# Antibody edits against a fungal LYR protein

The target is the Complex 1 LYR protein domain-containing protein from Auriculariopsis ampla.

Target sequence: MPPMSGLQREVSALYRRALRMAARKDPAKRADWSTFVRYTFRTRAESVGPRDVGAIEYLMRQGRKQLELYEEESVRNCSVTSEMRAWDDAQRRRSPKDPQR

Starting antibody Fv, numbered sequentially along each chain: VH: DVQLQESGPSLVKPSQTLSLTCSVTGDSITSDFWSWIRKFPGNRLEYMGYVGSSRSPYYNPSLKSRISITRDTSKNQYYLDLNSVTTEDTATYYCANDDLTYWGQGTLVTVSA VL: DIVLTQSPATLSVTPGNSVSLSCRASQSVIANFHWYQQKSHESPRLLIKYANVRHSGIPSRFSGSGSGTDFTLSINSVETEDFGMYFCQQSLSLPYTFGGGTKLEIK

Predicted complex (target, then binder):
Amino acid sequence: MPPMSGLQREVSALYRRALRMAARKDPAKRADWSTFVRYTFRTRAESVGPRDVGAIEYLMRQGRKQLELYEEESVRNCSVTSEMRAWDDAQRRRSPKDPQR
Amino acid sequence: DVQLQESGPSLVKPSQTLSLTCSVTGDSITSDFWSWIRKFPGNRLEYMGYVGSSRSPYYNPSLKSRISITRDTSKNQYYLDLNSVTTEDTATYYCANDDLTYWGQGTLVTVSA
Amino acid sequence: DIVLTQSPATLSVTPGNSVSLSCRASQSVIANFHWYQQKSHESPRLLIKYANVRHSGIPSRFSGSGSGTDFTLSINSVETEDFGMYFCQQSLSLPYTFGGGTKLEIK
Repeated sequence: MPPMSGLQREVSALYRRALRMAARKDPAKRADWSTFVRYTFRTRAESVGPRDVGAIEYLMRQGRKQLELYEEESVRNCSVTSEMRAWDDAQRRRSPKDPQR
Repeated sequence: DVQLQESGPSLVKPSQTLSLTCSVTGDSITSDFWSWIRKFPGNRLEYMGYVGSSRSPYYNPSLKSRISITRDTSKNQYYLDLNSVTTEDTATYYCANDDLTYWGQGTLVTVSA
Repeated sequence: DIVLTQSPATLSVTPGNSVSLSCRASQSVIANFHWYQQKSHESPRLLIKYANVRHSGIPSRFSGSGSGTDFTLSINSVETEDFGMYFCQQSLSLPYTFGGGTKLEIK
């Protein structure tokens, strides 16, 4: 079982890998994939406490399995709701580094 | 590939503890999280909880203190214990992996006096 | 708990025709949404994961769509082996929950 600092590095690495996956999609779909990745990670980060190592490890396994699936060339589309798009637009207008709020 | 098989009694009396075993082959149980699901008469499915490779289990709040999910890595098995059963616990019980891709065949457990 | 409501409860179809099964979530599950088939005396079989990705070995006549709260399973040109129960499942929030099922039966 990795220590907390190692686990946080793994979460950051998974996020960066997910953004790279989005960037490799067809240019017409990249904006939707990027919105999907940002929204999903924000939502999952809000669902756990920073010291809840067991929950974080569980979500990391789920996230790695999901991302491995999305990295397959046959997986080309994702659906983004208007709420997700509006959320993402609002975040980009406020500050690129403002965490949540 | 990964195979799961449930085993245990098919008949349990009210107020007793229902105890089931899931035997996992084709993978180590330390490599994943492992779940129990049950299906009631009438086709209602209920997620019961999971046990992880390194951390505390998760239990559905509907089952509260009645449920315990444990594992034995040396036998590559994990277990369900459900205490103080009633006839409403009559169901087919399934073991499955964490993302519910692999399922056991299911075992019917009847709770009857 | 997130409630999944499937409709219709029963769907009668002549083989060769196409059908759509609906599932609605009581709150957004984003794309953490999956479809299963269960035939009599069998365990559930994963068909579609993450709303629209076909699981390995599943025939191309099965497809999924939707995001957020409204999801659809489509079966093009239904075959006789497709009759049985179909369940939706969400994996966004614990406990995971399932829909009440749609029975697909021969007309």

None of these antibodies has been made or assayed; all structures and binding outcomes are predictions.

## The CDR2 loops and their neighbours

Q: What does heavy-chain S54N+R55T with light-chain N52H do to the starting design?

A: Predicted binding is about the same, and the edits are set aside. Heavy-chain N54 only grazes target E57, where serine makes a hydrogen bond, and neither residue at position 55 has a steady contact. Light-chain H52 keeps asparagine's hydrogen bond to the backbone of target N77, suggesting that either polar side chain can serve.

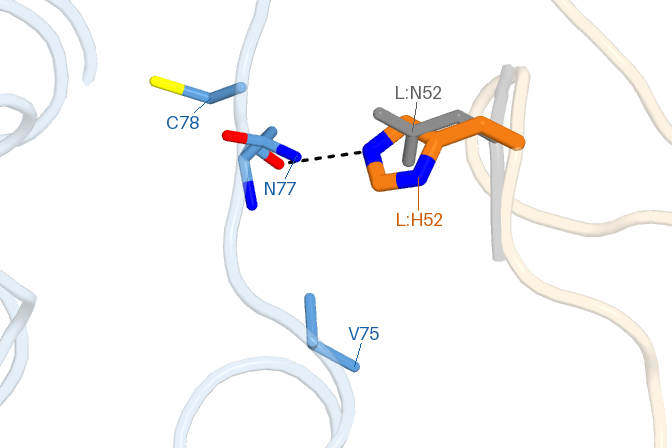
Light-chain N52H near target V75, N77 and C78, with the old side chain gray, the new one orange and target residues blue. Dashes in these pictures mark polar contacts in a single prediction; a bond that most other predictions lack is treated as absent in the text.

Q: How does heavy-chain F33Y with light-chain V29I+V53A fare?

A: It underperforms the starting design in silico. Heavy-chain Y33 still rests against target Y58 and R61, but neighbouring D32 loses its salt bridge to target K65. The shorter light-chain A53 keeps target L69 and loses V75, while light-chain position 29 stays off the interface. These losses may outweigh contacts gained elsewhere, though no single edit can be blamed.

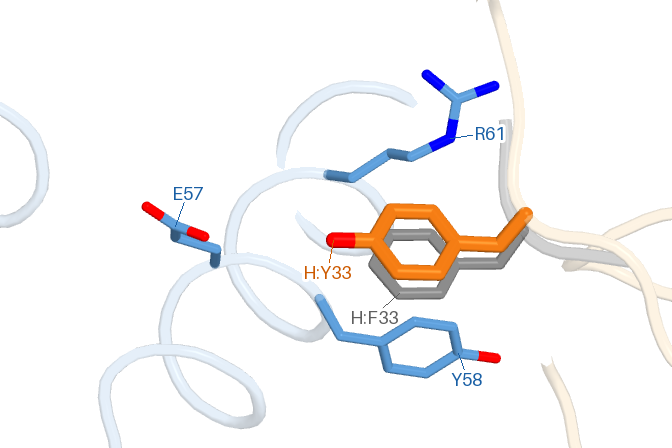
Heavy-chain F33Y beside target E57, Y58 and R61.

Q: What happens with heavy-chain L100F, in CDR-H3?

A: It scores level with the start and is not kept. Neither leucine nor the larger phenylalanine touches the target steadily.

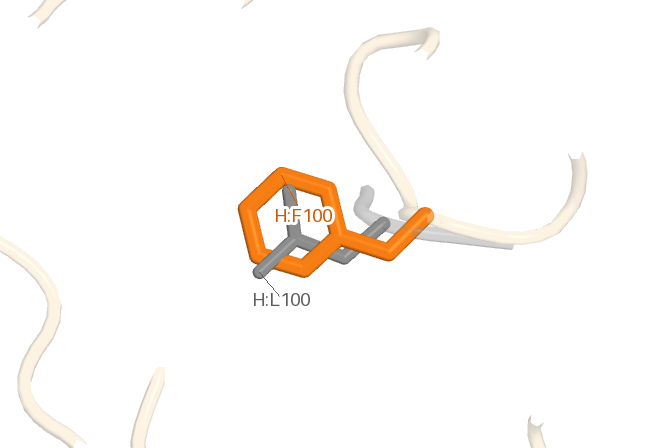
Heavy-chain L100F, with no target residue close enough to draw.

Q: What follows from heavy-chain S53L with light-chain K49R+Y50R?

A: The prediction hardly changes, so the start stays. Light-chain R49 loses target L69, while R50 keeps L69 but gives up tyrosine's contacts with target Q66 and Y70. Heavy-chain position 53 stays out of contact. The antibody shifts, bringing heavy-chain D98 to target Y58 and light-chain I30 to target W33, which may offset the losses.

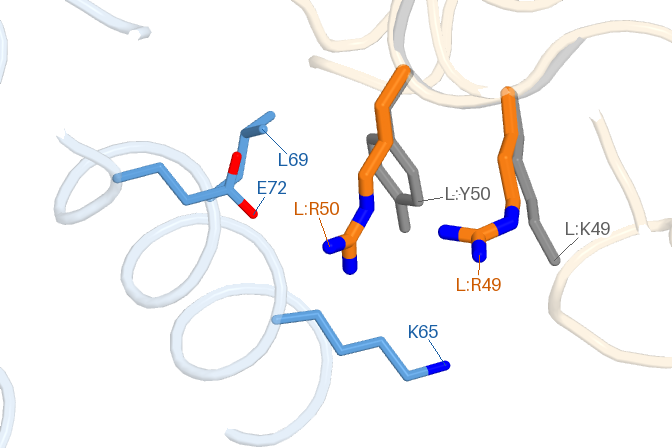
Light-chain K49R+Y50R near target K65, L69 and E72, with the old binder laid onto the new pose.

## The aromatic contacts and CDR-L1

Q: How does heavy-chain F33M+Y50F with light-chain I30M compare?

A: It scores far below the start. Heavy-chain M33 trades target R61 for E57, F50 remains against target Y58, and the salt bridge from heavy-chain D32 to target K65 disappears. Light-chain M30 reaches target T40 but loses F36 and T43. Flexible methionines may fit these surfaces less well than a flat ring and a branched side chain, though the edits are not separated.

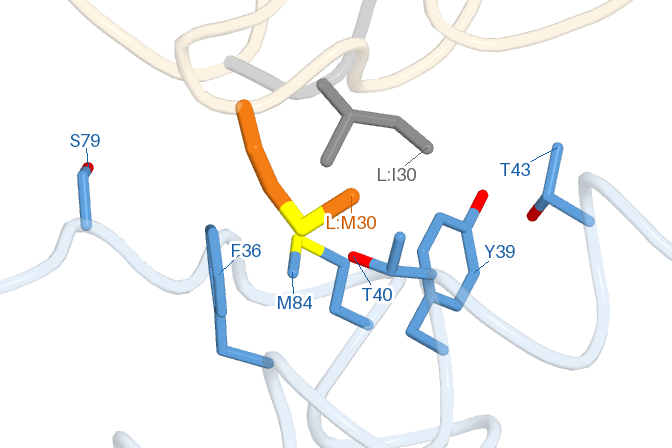
Light-chain I30M among target F36, Y39, T40, T43, S79 and M84.

Q: What is the effect of light-chain Y50H+N52R+Y96I?

A: The result is a predicted loss. H50 hydrogen-bonds to target Q66 but no longer reaches Y70. I96, lacking tyrosine's ring and hydroxyl, loses the hydrogen bond and most of the contact with target Y58. R52 adds contact with target N77 and C78, apparently too little to compensate.

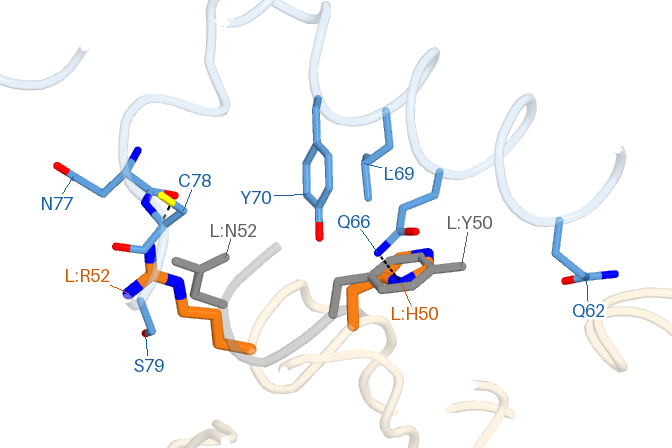
Light-chain Y50H+N52R near target Q66, L69, Y70, N77 and C78.

Q: What does light-chain N32Y, in CDR-L1, do?

A: It outperforms the start in silico and becomes the best design so far. Asparagine only brushes target R44, whereas tyrosine lies against T40, R44 and Q66 and hydrogen-bonds to Q66. The ring probably fills space between target helices that the short amide leaves open.

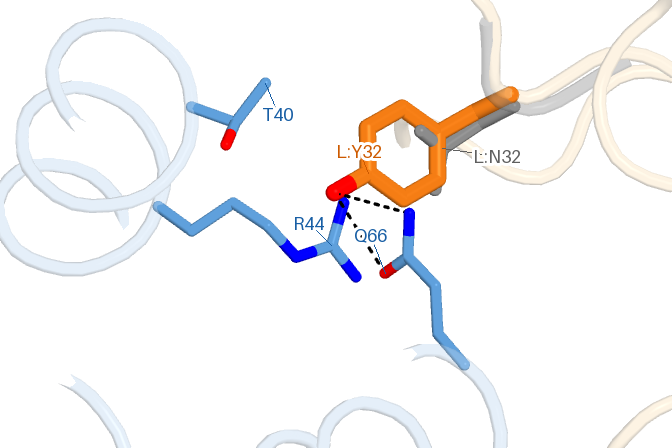
Light-chain N32Y with target T40, R44 and Q66.

Q: On that background, how does light-chain Y32F+L92I+Y96H fare?

A: It scores about even with the best design so far and is not adopted. F32 keeps the ring contacts without the hydrogen bond to target Q66. The backbone of I92 bonds to target R44, which leucine only skims. H96 still hydrogen-bonds to target Y58, but loses the close fit there and the bond to Q62.

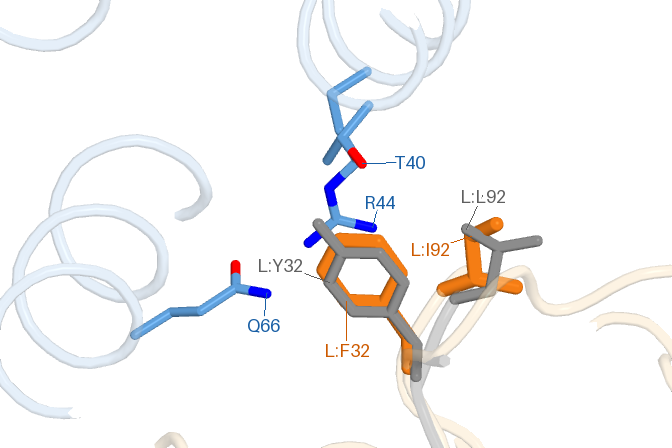
Light-chain Y32F+L92I beside target T40, R44 and Q66.

Q: What comes of heavy-chain F33Q+Y50H+S56Q?

A: This variant is less likely to bind, by the model. Q33 keeps target Y58 and R61 but loses E57, H50 still meets target Y58, and position 56 has no steady contact before or after. The more polar replacements may cover the target's Y58 ring less effectively, although the modest contact changes leave the cause uncertain.

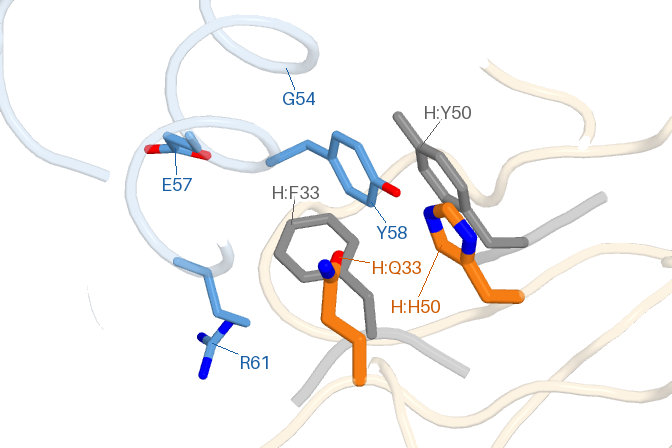
Heavy-chain F33Q+Y50H near target G54, E57, Y58 and R61.

Q: What does light-chain Y32F do alone?

A: There is no clear predicted change, and tyrosine stays. Phenylalanine still sits against target T40, R44 and Q66 but cannot hydrogen-bond to Q66. This suggests that the ring matters more than its hydroxyl.

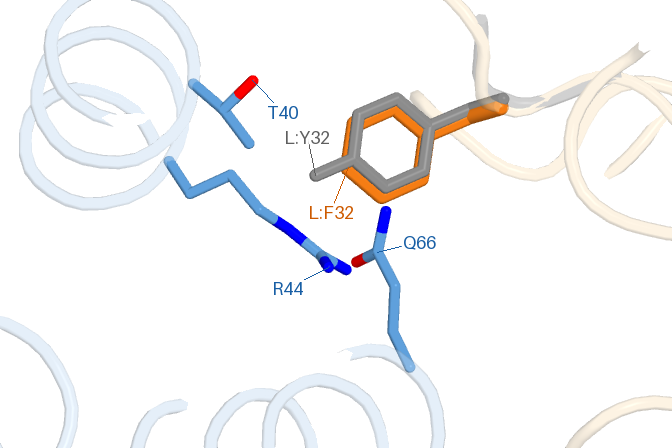
Light-chain Y32F with target T40, R44 and Q66.

## CDR-H2 and positions behind the contact surface

Q: How does heavy-chain P57L+L100F with light-chain F33L compare?

A: It brings a predicted gain, and all three edits join the best design so far. None of these positions contacts the target steadily, before or after. However, heavy-chain S56 now settles against target G54 and hydrogen-bonds to its backbone and to E57. Removing the adjacent proline may let CDR-H2 adjust, but no trial isolates that edit. L100F alone is neutral on the starting design, and its share here is unknown.

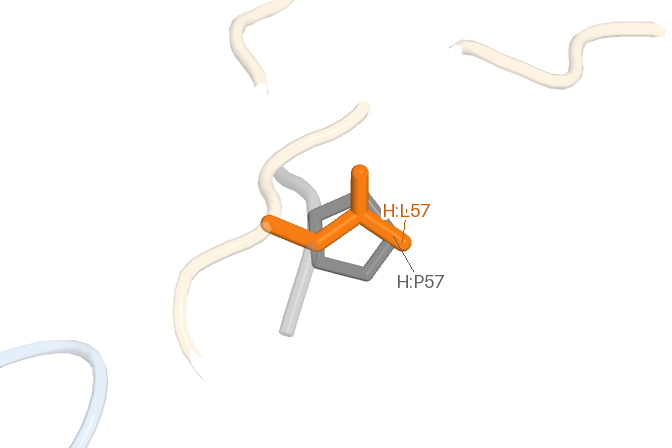
Heavy-chain P57L, with no target residue near enough to show.

## Along the target helix from Y58 to Y70

Q: What happens with light-chain Y50N, in CDR-L2?

A: The predicted loss is large. Tyrosine spans target Q66, L69 and Y70, while asparagine reaches only Y70. A small polar side chain seems unable to cover this largely nonpolar patch.

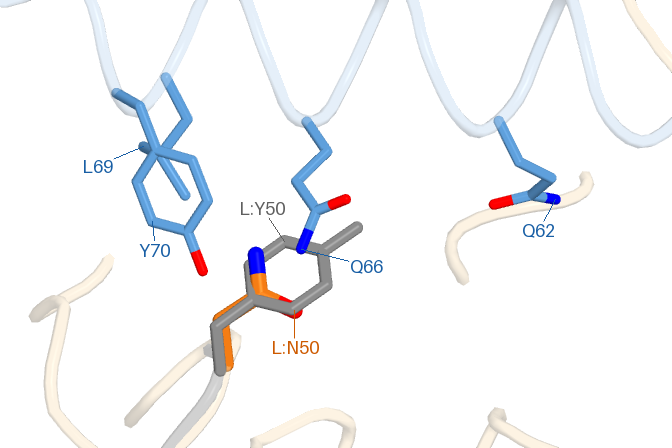
Light-chain Y50N near target Q62, Q66, L69 and Y70.

Q: How does heavy-chain S31G+D98E with light-chain I30V fare?

A: It scores below the best design so far. Heavy-chain G31 keeps the backbone hydrogen bond to target R61, and E98 keeps the salt bridge to target K65 while adding contact with Y58 and Q62. The smaller light-chain V30 loses target T40, and heavy-chain S56 loses its bond to target E57. Either loss may contribute, but the edits cannot be judged separately.

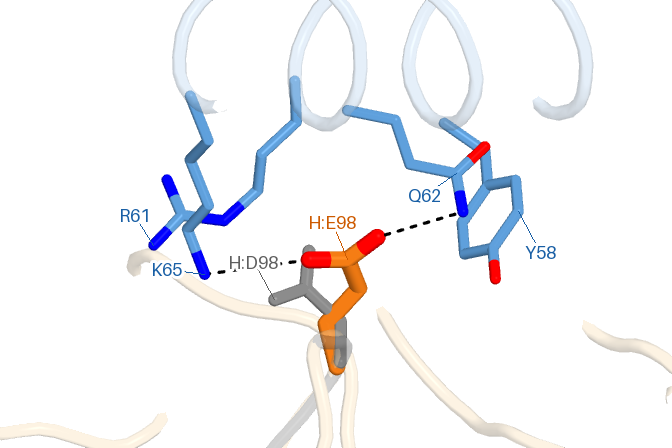
Heavy-chain D98E among target Y58, R61, Q62 and K65.

Q: What is the effect of light-chain Y50L?

A: It underperforms in silico, though less severely than asparagine. Leucine keeps target Q66 and Y70 but misses L69. Nonpolar bulk appears to replace only part of what the broad ring supplies.

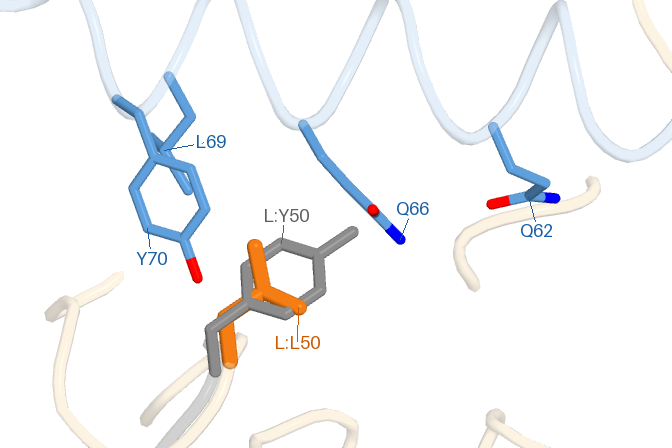
Light-chain Y50L beside target Q62, Q66, L69 and Y70.

Q: What does heavy-chain D98K, in CDR-H3, do?

A: Binding becomes far less likely, by the model, which cannot place this antibody reliably on the target. Aspartate forms a salt bridge with target K65, near R61. Lysine would plausibly be repelled by those positive charges, but its contacts are unknown.

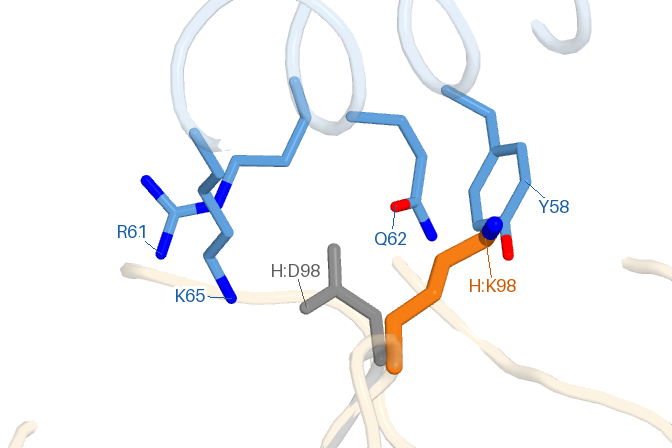
Heavy-chain D98K laid onto the earlier design's pose, near target Y58, R61, Q62 and K65.

Q: How does heavy-chain D98N compare?

A: It roughly matches the best design so far in silico and is not kept. N98 rests against target Y58 and hydrogen-bonds to it, while the salt bridges from heavy-chain positions 32, 98 and 99 to target K65 vanish. A negative charge at 98 therefore seems dispensable, perhaps because the new contact compensates.

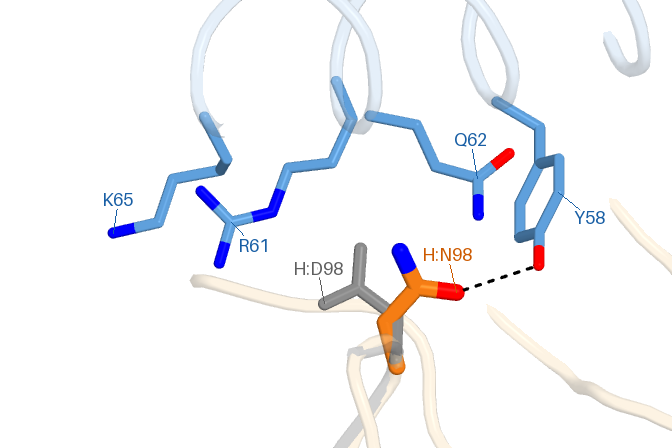
Heavy-chain D98N with target Y58, R61, Q62 and K65.

Q: What does light-chain Y32F do on the current background?

A: Predicted binding holds steady, and tyrosine is retained. The ring keeps target T40, R44 and Q66 without the hydrogen bond to Q66, again suggesting that the hydroxyl adds little.

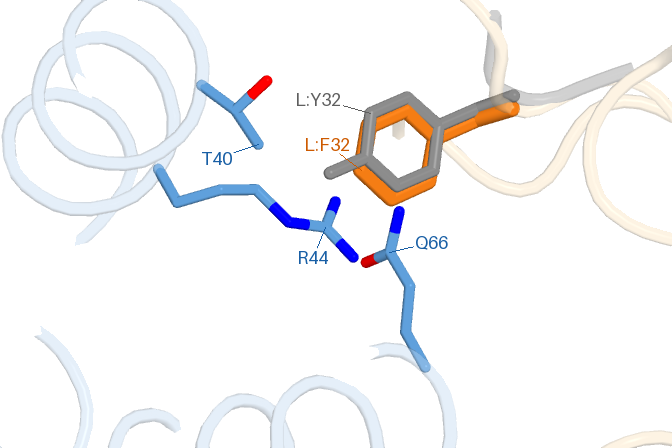
Light-chain Y32F beside target T40, R44 and Q66.

## The whole interface

The overall best design carries heavy-chain P57L+L100F and light-chain N32Y+F33L, and its predicted binding is far better than that of the start.

Its sequence: VH: DVQLQESGPSLVKPSQTLSLTCSVTGDSITSDFWSWIRKFPGNRLEYMGYVGSSRSLYYNPSLKSRISITRDTSKNQYYLDLNSVTTEDTATYYCANDDFTYWGQGTLVTVSA VL: DIVLTQSPATLSVTPGNSVSLSCRASQSVIAYLHWYQQKSHESPRLLIKYANVRHSGIPSRFSGSGSGTDFTLSINSVETEDFGMYFCQQSLSLPYTFGGGTKLEIK

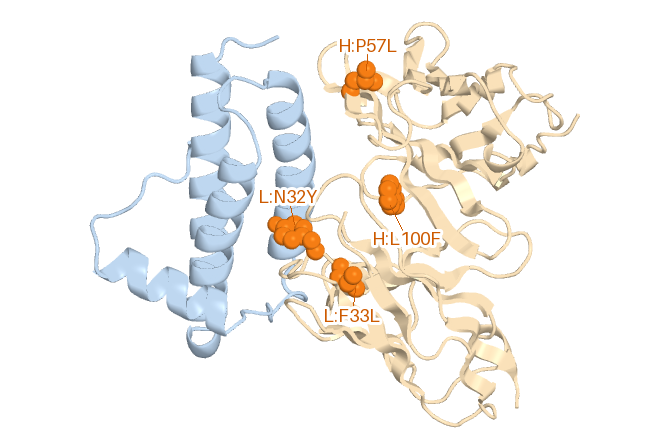
The final complex, with the target pale blue, the binder pale orange and side chains that differ from the start as orange spheres.

On the light chain, the predictions favor an aromatic ring at position 32 against target T40, R44 and Q66, with tyrosine and phenylalanine about equal. They favor tyrosine at position 50, across target Q66, L69 and Y70. Asparagine and leucine are to be avoided there, and arginine breaks even only alongside other edits and a shifted pose. Light-chain I30, V53 and a hydrogen-bonding ring at 96 also look worth keeping, though that evidence comes from combined edits.

On the heavy chain, the predictions favor retaining F33 and Y50 around target Y58, again judging from combined edits. They also favor P57L+L100F together with light-chain F33L, a set that lies off the interface yet brings heavy-chain S56 to target G54 and E57. Facing target K65, heavy-chain position 98 is modelled to suit a short acidic or neutral polar side chain, aspartate or asparagine, and positively charged lysine is the one to avoid.